# Nanobody design against an IS605 OrfB family transposase

The target is an IS605 OrfB family transposase from Clostridia.

Target sequence: MQTVTLRVKLLKPNKGKLEKMSRMLESYRQACAWFLEQAEILNTTSRTRLNRETYQRARDLFDLNRGTLQCAMLKVLSAKRSSLSQSAGAKRPAHLSLRKQFR

Starting nanobody, numbered sequentially along the chain: QVQLVESGGGLVQPGGSLRLSCAASRSIDDFAFMGWYRQAPGKERESVASHYRRGLITYADSVKGRFTISRDNAKNTVYLQMNSLKPEDTAVYYCTTRDLDTLERSWGQGTQVTVSS

Predicted complex (target, then binder):
């Protein structure tokens, strides 16, 4: 990570704009993690259902515009569907209830 | 890979209190959140509380006002203070995280909480 500082300096955007961009990125990452937890609690990959159940609360919790929140939802659901597809292909349906974190 | 070690579970009378701890093997700044799930016998695992990086905290409705989640960044530890415990709080409590960048989840081994006379 030592090279990150050098790259930021070479870009030369003003300091206030860099700080705002960093805060928006952090808020977006938090929204993604939060939407993923909501999708898991609801046990859904449906954008319509996730949006209906969570959008207004997401607006209250995160300082992000509508388009950015919709992008976060789509990214999270795409990742969840891809993860479920990999699990279905690699793991037999079974009575097994235990699942450990994957990387 | 992250290791999560829970402690503080036990047997307590109704109305009593317990404090759970979960220590992470890496800086908790590497995670989007740290939190707690629980699973009672014969039931599905459910979210209890989560503490996100910038101070967003969420609770299940069934524990609001009774449970408090907090963090100690210097010790890479999250705590769950459980007050006014009820028999329906009896479960195995699991510490959990998601990596900030990949969103991959990790689980602890769990600690038993039993609320009984």
């Amino acid at each position: 990570m030592q090279t990150v500082t050098l790259r930021v300096k070479l870009l030369k955007p003003n300091k206030g704009k860099l700080e705002k961009m960093s805060r928006m990125l952090e808020s977006y990452r938090q929204a993604c993690a939060w939407f993923l937890e909501q999708a898991e609690i609801l046990n859904t990959t449906s954008r319509t259902r996730l949006n209906r159940e969570t959008y207004q609360r997401a607006r209250d919790l995160f300082d992000l515009n509508r388009g950015t929140l919709q992008c976060a939802m789509l990214k999270v659901l795409s990742a969840k569907r891809s993860s479920l597809s990999q699990s279905a292909g690699a793991k037999r349906p079974a009575h097994l209830s235990l699942r450990k974190q994957f990387r | 890979q992250v290791q999560l070690v829970e402690s503080g579970g036990g047997l307590v009378q109704p109305g009593g209190s317990l404090r759970l701890s979960c220590a992470a093997s890496r800086s908790i700044d590497d995670f989007a959140f740290m939190g707690w799930y629980r699973q009672a016998p014969g039931k599905e695992r459910e979210s209890v509380a989560s503490h996100y990086r910038r101070g967003l905290i969420t609770y299940a409705d069934s524990v609001k006002g009774r449970f408090t989640i907090s963090r100690d960044n210097a010790k890479n530890t999250v705590y769950l203070q459980m007050n006014s415990l009820k028999p329906e709080d009896t479960a195995v409590y699991y510490c959990t995280t998601r990596d900030l960048d990949t969103l991959e989840r990790s689980w602890g081994q769990g600690t038993q909480v039993t609320v009984s006379s």

Every structure and every effect on binding described here comes from computation, not experiment.

## The CDR2 and CDR3 contacts

Round 1 made the binder edit Ser106→Tyr, and the predicted complex was about as tight as with the starting design. Neither side chain at this CDR3 position held a steady contact with the target, so the ring apparently added nothing. The edit was not kept.

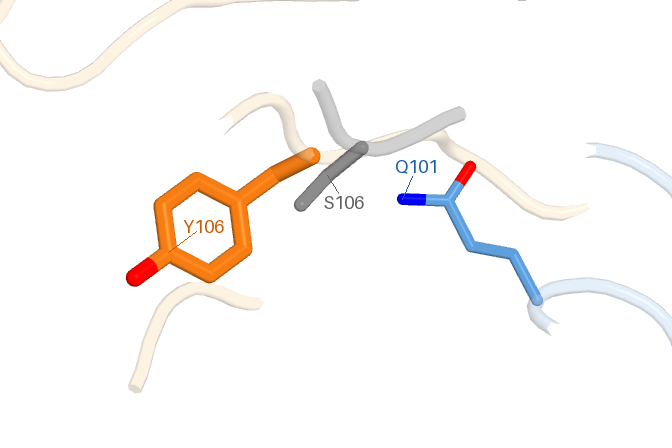
Ser106→Tyr near target Gln101, with the old side chain in gray, the new one in orange and the target in blue. In every panel, a dashed line is a polar contact in that particular model; only those that persist from model to model count as bonds in the text.

In round 2, Tyr52→Lys/Glu104→Val greatly weakened the predicted association and was dropped. Binder Tyr52 had rested on target Gln30, Ala33 and Trp34, and binder Glu104 against target Arg103. The variant could not be placed reliably. A flexible, charged lysine may be a poor substitute for a ring on that largely nonpolar patch, though neither edit was tested alone.

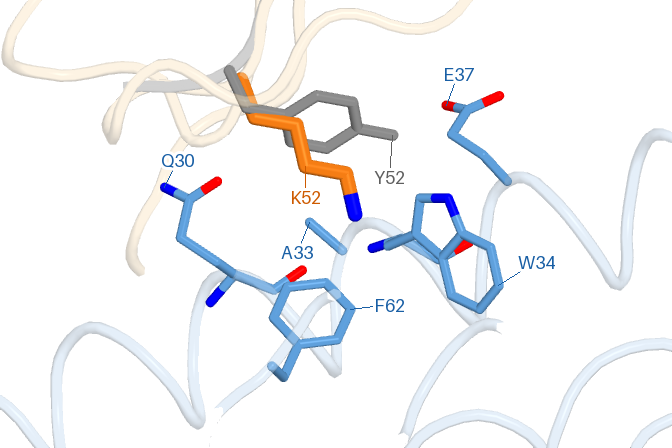
Tyr52→Lys, laid onto the earlier pose, with target Gln30, Ala33, Trp34 and Glu37.

Predicted affinity was maintained after Leu100→Ile/Leu103→Tyr/Ser106→Ala in round 3. Like leucine, binder Ile100 lay against target Arg29, and position 106 stayed out of contact. Binder Tyr103 kept target Leu36 and reached Lys75 but gave up Cys32 and Ala33. The pose shifted, bringing binder Arg53 near the like charge of target Arg29. Gains and losses may have canceled, and the starting design stayed.

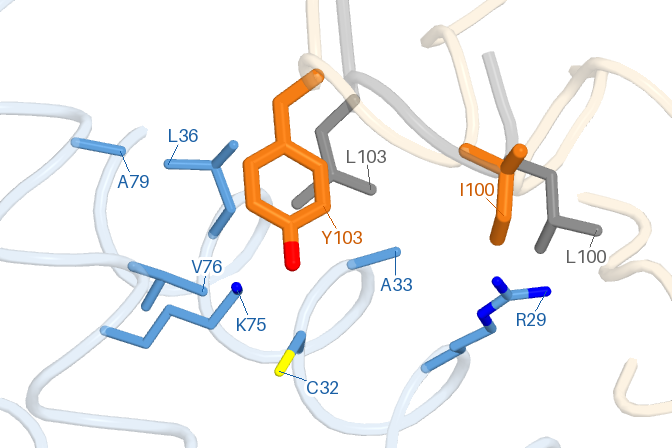
Leu103→Tyr and Leu100→Ile with target Arg29, Cys32, Ala33, Leu36 and Lys75.

In round 4, the Arg54→Asp/Leu103→Tyr/Arg105→Leu variant was modelled to bind far less favorably and was discarded. No trustworthy pose emerged. Tyr103 had been tolerated in round 3, so suspicion fell on the lost arginines: binder Arg105 had formed salt bridges with target Glu37 and Glu40, and Asp54 put a negative charge where arginine had touched target Glu26.

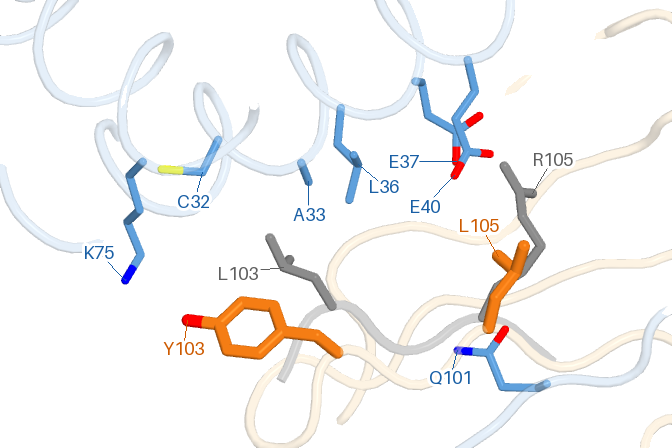
Leu103→Tyr and Arg105→Leu, laid onto the earlier pose, with target Leu36, Glu37, Glu40 and Lys75.

Round 5 tried Arg54→Tyr, and computed affinity held level. In a shifted pose, binder residue 54 left target Glu26 for Gln30 and Phe62, while binder Ala32 lost its backbone hydrogen bond to target Gln30. This looked like an even trade, and the edit was not kept.

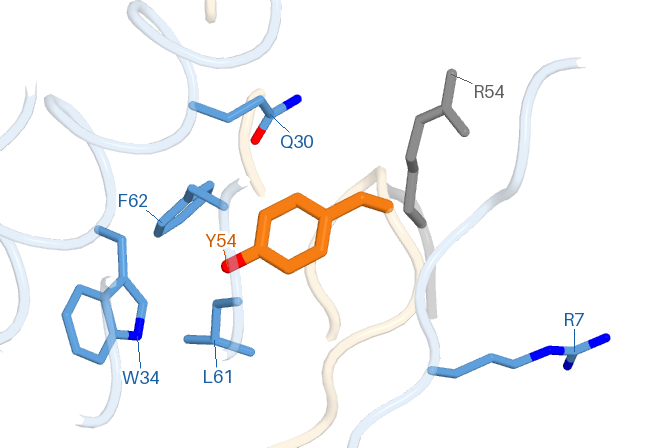
Arg54→Tyr, with the old binder laid onto the new pose, near target Gln30, Trp34 and Phe62.

With Leu56→Ile/Arg98→Met in round 6, the predicted complex was tighter than with the starting design. Binder Ile56 kept leucine's contacts with target Leu61 and Phe62. Met98 gave up arginine's salt bridges to target Glu37 and Glu40 and settled on Ala33 and Leu36, a nonpolar surface suited to methionine. As the pose moved, binder Ser50 and Tyr52 gained hydrogen bonds to target Glu37, and binder Arg105 lost its bridge there. Neither edit could be credited alone, but the pair became the best design so far.

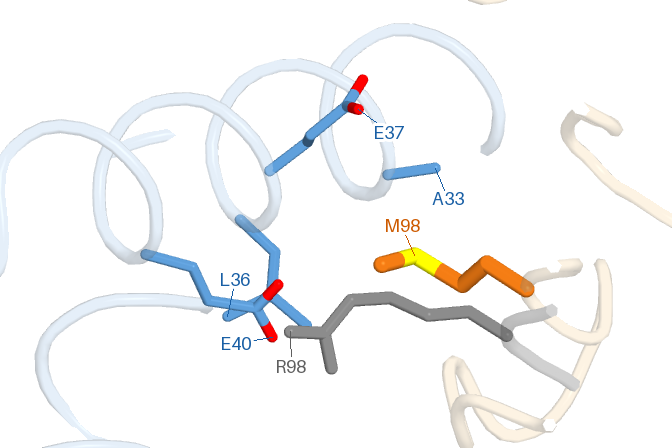
Arg98→Met with target Ala33, Leu36, Glu37 and Glu40.

In round 7, Tyr52→Glu/Asp101→Glu weakened the predicted association relative to that design and was dropped. Binder Glu101 preserved the salt bridge to target Arg29. Glu52, in a shifted pose, touched only target Gln30, losing tyrosine's contacts with Ala33 and Trp34 and its hydrogen bond to Glu37. Replacing a hydrogen-bond donor with an acid near a target glutamate seemed the likelier cause.

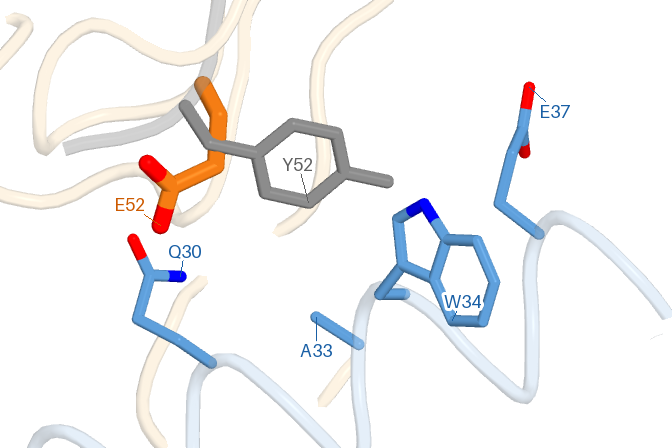
Tyr52→Glu with target Gln30, Ala33, Trp34 and Glu37.

Round 8 repeated Arg54→Tyr on the best design so far, and predicted affinity decreased. Binder Arg54 had lain against target Arg23, whereas the tyrosine met Glu26 in an altered pose. These contacts did not explain the loss, and the edit was set aside.

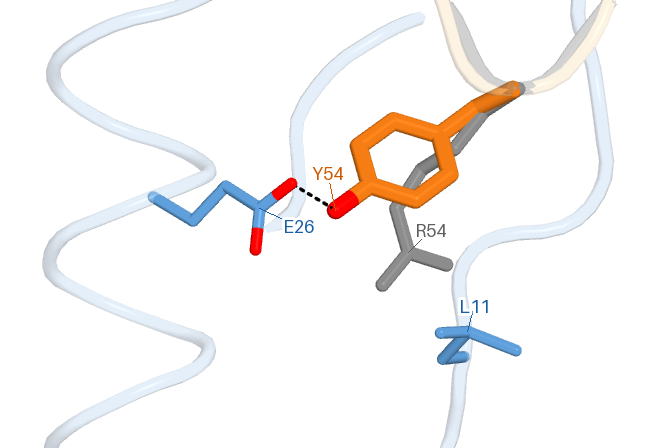
Arg54→Tyr, with the old binder laid onto the new pose, near target Leu11 and Glu26.

## The surface around target Leu36

In round 9, the Leu103→Trp variant was modelled to bind more favorably and became the best design so far. The binder's leucine had touched target Ala33 and Leu36. Tryptophan kept Leu36 and extended to Cys32, Lys75, Val76, Ala79 and Phe102. The broad indole probably buried more nonpolar surface, outweighing the loss of binder Ala32's backbone hydrogen bond to target Gln30 as the pose shifted.

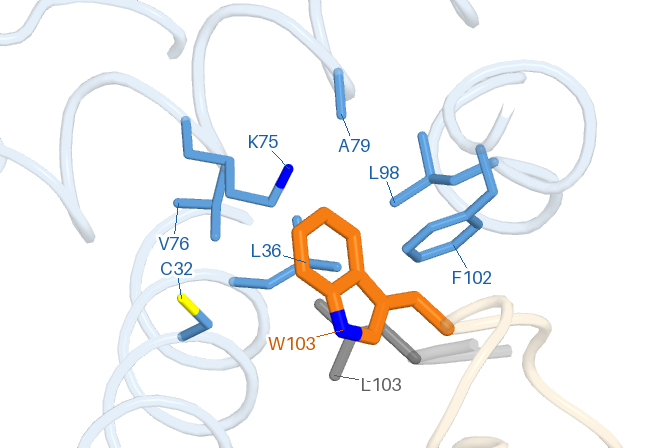
Leu103→Trp with target Cys32, Leu36, Lys75, Val76, Ala79 and Phe102.

Round 10 tried Leu100→Ser/Trp103→Leu, and computed affinity worsened. Binder Ser100 exchanged packing against target Arg29 for a backbone hydrogen bond. Leu103 touched target Ala33, Leu36 and Leu98 but no longer reached Lys75, Val76 or Ala79. That agreed with round 9, although the serine's share was unknown. Neither edit was kept.

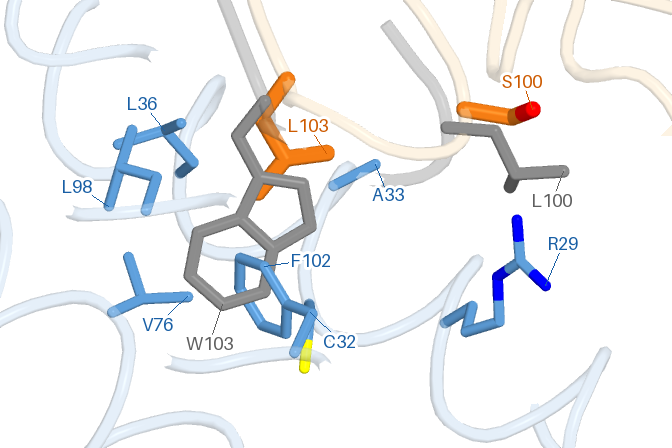
Trp103→Leu and Leu100→Ser with target Arg29, Ala33, Leu36, Val76 and Leu98.

## The helix face from target Gln30 to Glu37

With Phe33→Ile/Arg54→Tyr/Ile56→Leu in round 11, the predicted complex was tighter, and all three edits were carried forward. In CDR1, binder Ile33 added target Ala33 to phenylalanine's contact with Glu37. Tyr54 kept target Glu26 and added Gln30, while Leu56 kept target Phe62 and added Gln30 and Trp34. In the new pose, binder residues 54 to 56 made backbone hydrogen bonds to target Gln30. Binder Arg105 regained its bridge to target Glu37, and binder Arg53 lost its bridge to target Glu26. Since Tyr54 alone had not helped in rounds 5 or 8, any benefit from it probably depended on the surrounding residues.

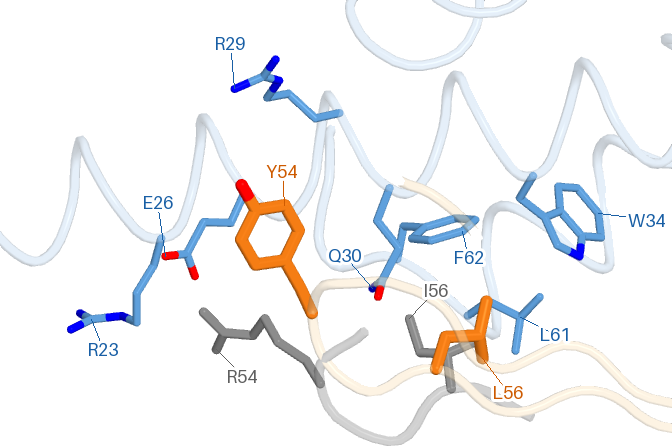
Ile56→Leu and Arg54→Tyr with target Glu26, Gln30, Trp34 and Phe62.

In round 12, Tyr52→Phe/Arg53→Leu greatly weakened the predicted association and was rejected. Binder Phe52 still covered target Gln30, Ala33 and Trp34 but had no hydroxyl to offer Glu37. Binder Arg53 had only grazed target Gln30, and leucine made no lasting contact. Binder Leu56 also came away from target Trp34.

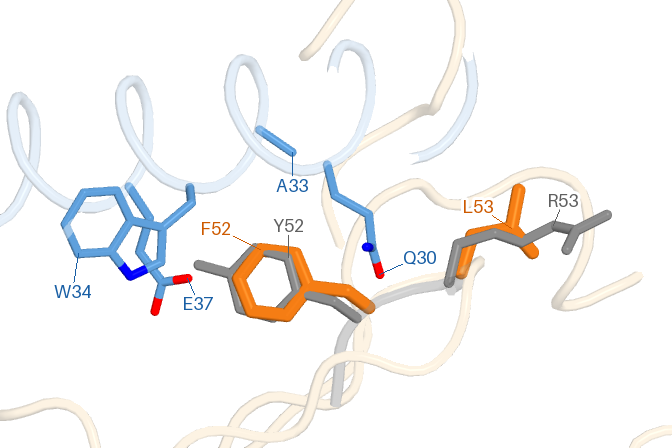
Tyr52→Phe and Arg53→Leu with target Gln30, Ala33, Trp34 and Glu37.

Predicted affinity fell sharply after Tyr54→Gly/Leu56→Ile/Trp103→Leu in round 13, and the edits were dropped. Binder Gly54 only brushed target Gln30, Ile56 touched only target Leu61, and Leu103 lost target Leu36, Lys75, Val76 and Ala79. The pose shifted, and binder Tyr52 lost its hydrogen bond to target Glu37. Removing both rings probably left too little buried surface.

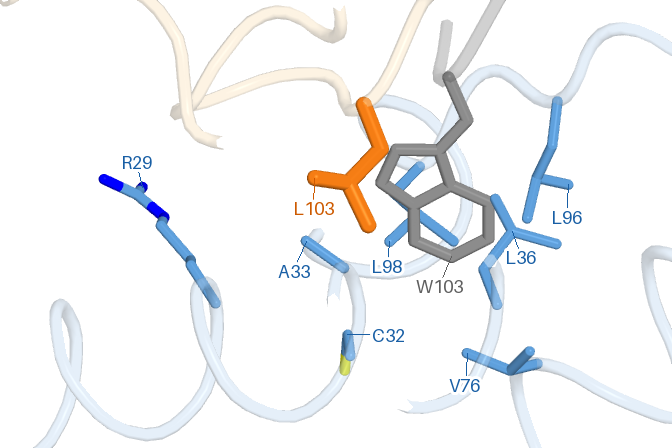
Trp103→Leu with target Cys32, Ala33, Leu36, Val76 and Leu98.

In round 14, the Ser50→Asn/Tyr54→Trp/Leu56→Val variant was modelled to bind far less favorably and was discarded. Binder Asn50 kept the hydrogen bond to target Glu37, and Trp54 lay on target Glu26, Arg29 and Gln30. The shorter Val56, however, lost steady contact. In the shifted pose, the CDR2 backbone bonds to target Gln30 were gone, as was binder Tyr52's bond to target Glu37, suggesting that the loop no longer sat properly.

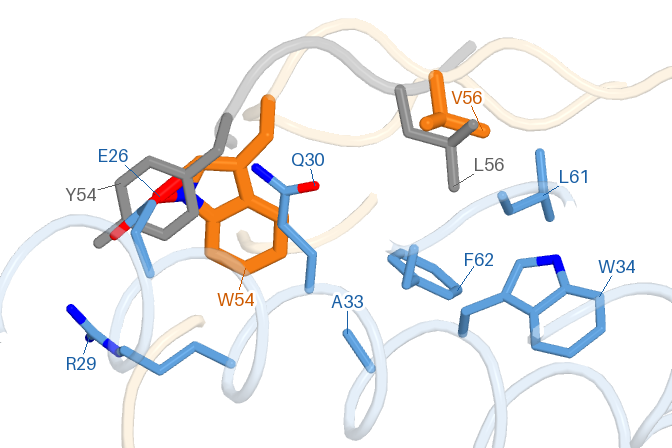
Tyr54→Trp and Leu56→Val with target Glu26, Arg29, Gln30, Trp34 and Phe62.

Round 15 tried Tyr52→Trp/Trp103→Val, and computed affinity worsened greatly. Binder Trp52 lay on target Ala33, Trp34 and Glu37 without tyrosine's hydrogen bond, and Val103 reached only target Cys32 and Ala33. The pose moved, pulling binder Tyr54 off target Glu26. Either edit could have been costly, and neither was kept.

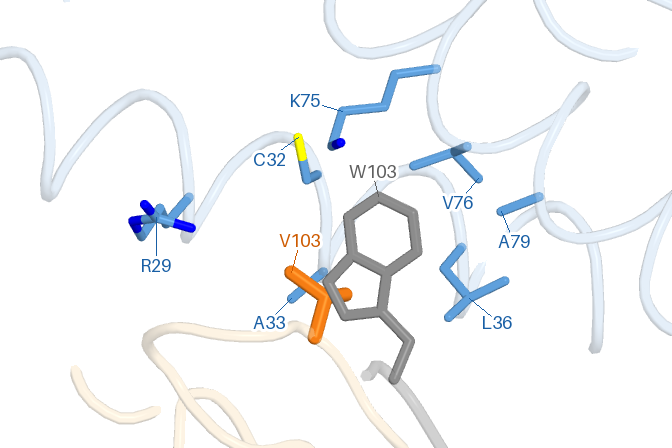
Trp103→Val with target Cys32, Ala33, Leu36, Lys75, Val76 and Ala79.

With Tyr52→Phe alone in round 16, the predicted complex was looser, and tyrosine stayed. The ring still covered target Gln30, Ala33 and Trp34, so the missing hydrogen bond to Glu37 was the likely cost. The larger drop in round 12 suggested that Arg53→Leu had also hurt, although arginine's faint contact did not explain why.

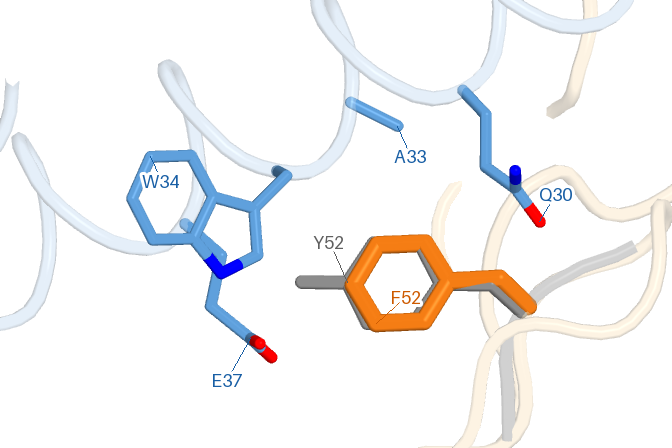
Tyr52→Phe with target Gln30, Ala33, Trp34 and Glu37.

## What the target wants from a binder

The best design overall came from round 11 and differed from the start by Phe33→Ile/Arg54→Tyr/Arg98→Met/Leu103→Trp. It had a confidently modelled interface and was predicted to bind far better than the starting design.

Final sequence: QVQLVESGGGLVQPGGSLRLSCAASRSIDDFAIMGWYRQAPGKERESVASHYRYGLITYADSVKGRFTISRDNAKNTVYLQMNSLKPEDTAVYYCTTMDLDTWERSWGQGTQVTVSS

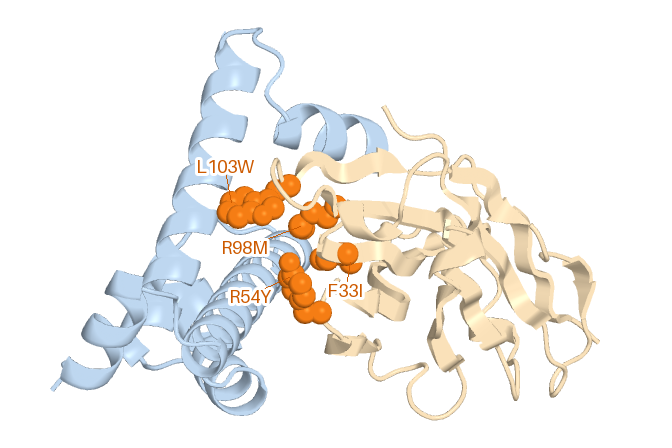
The final complex, with the target in pale blue, the binder in pale orange and side chains that differ from the start as orange spheres.

The predictions favored a binder covering the target helix from Glu26 to Ile41. Single edits gave the clearest support to two binder positions. Position 103 favored tryptophan, broad enough to span target Cys32, Leu36, Lys75, Val76 and Ala79. Position 52 favored tyrosine, with its ring on target Gln30, Ala33 and Trp34 and its hydroxyl on Glu37.

Evidence elsewhere came from combined edits. It favored nonpolar Ile33 and Met98 on the binder near target Ala33, and Tyr54 with Leu56 in a CDR2 loop whose backbone bonded to target Gln30. The favored design also kept binder Tyr37 and Ser50 hydrogen-bonded to target Glu37, Leu100 and Asp101 against target Arg29, and Arg105 bridging target Glu37 and Glu40.

The predictions argued against replacing binder Tyr52 or shrinking Trp103. Less certainly, they disfavored losing binder Arg53 or Arg105, aspartate or glycine at 54, and valine at 56. Binder position 106 showed no predicted benefit from editing.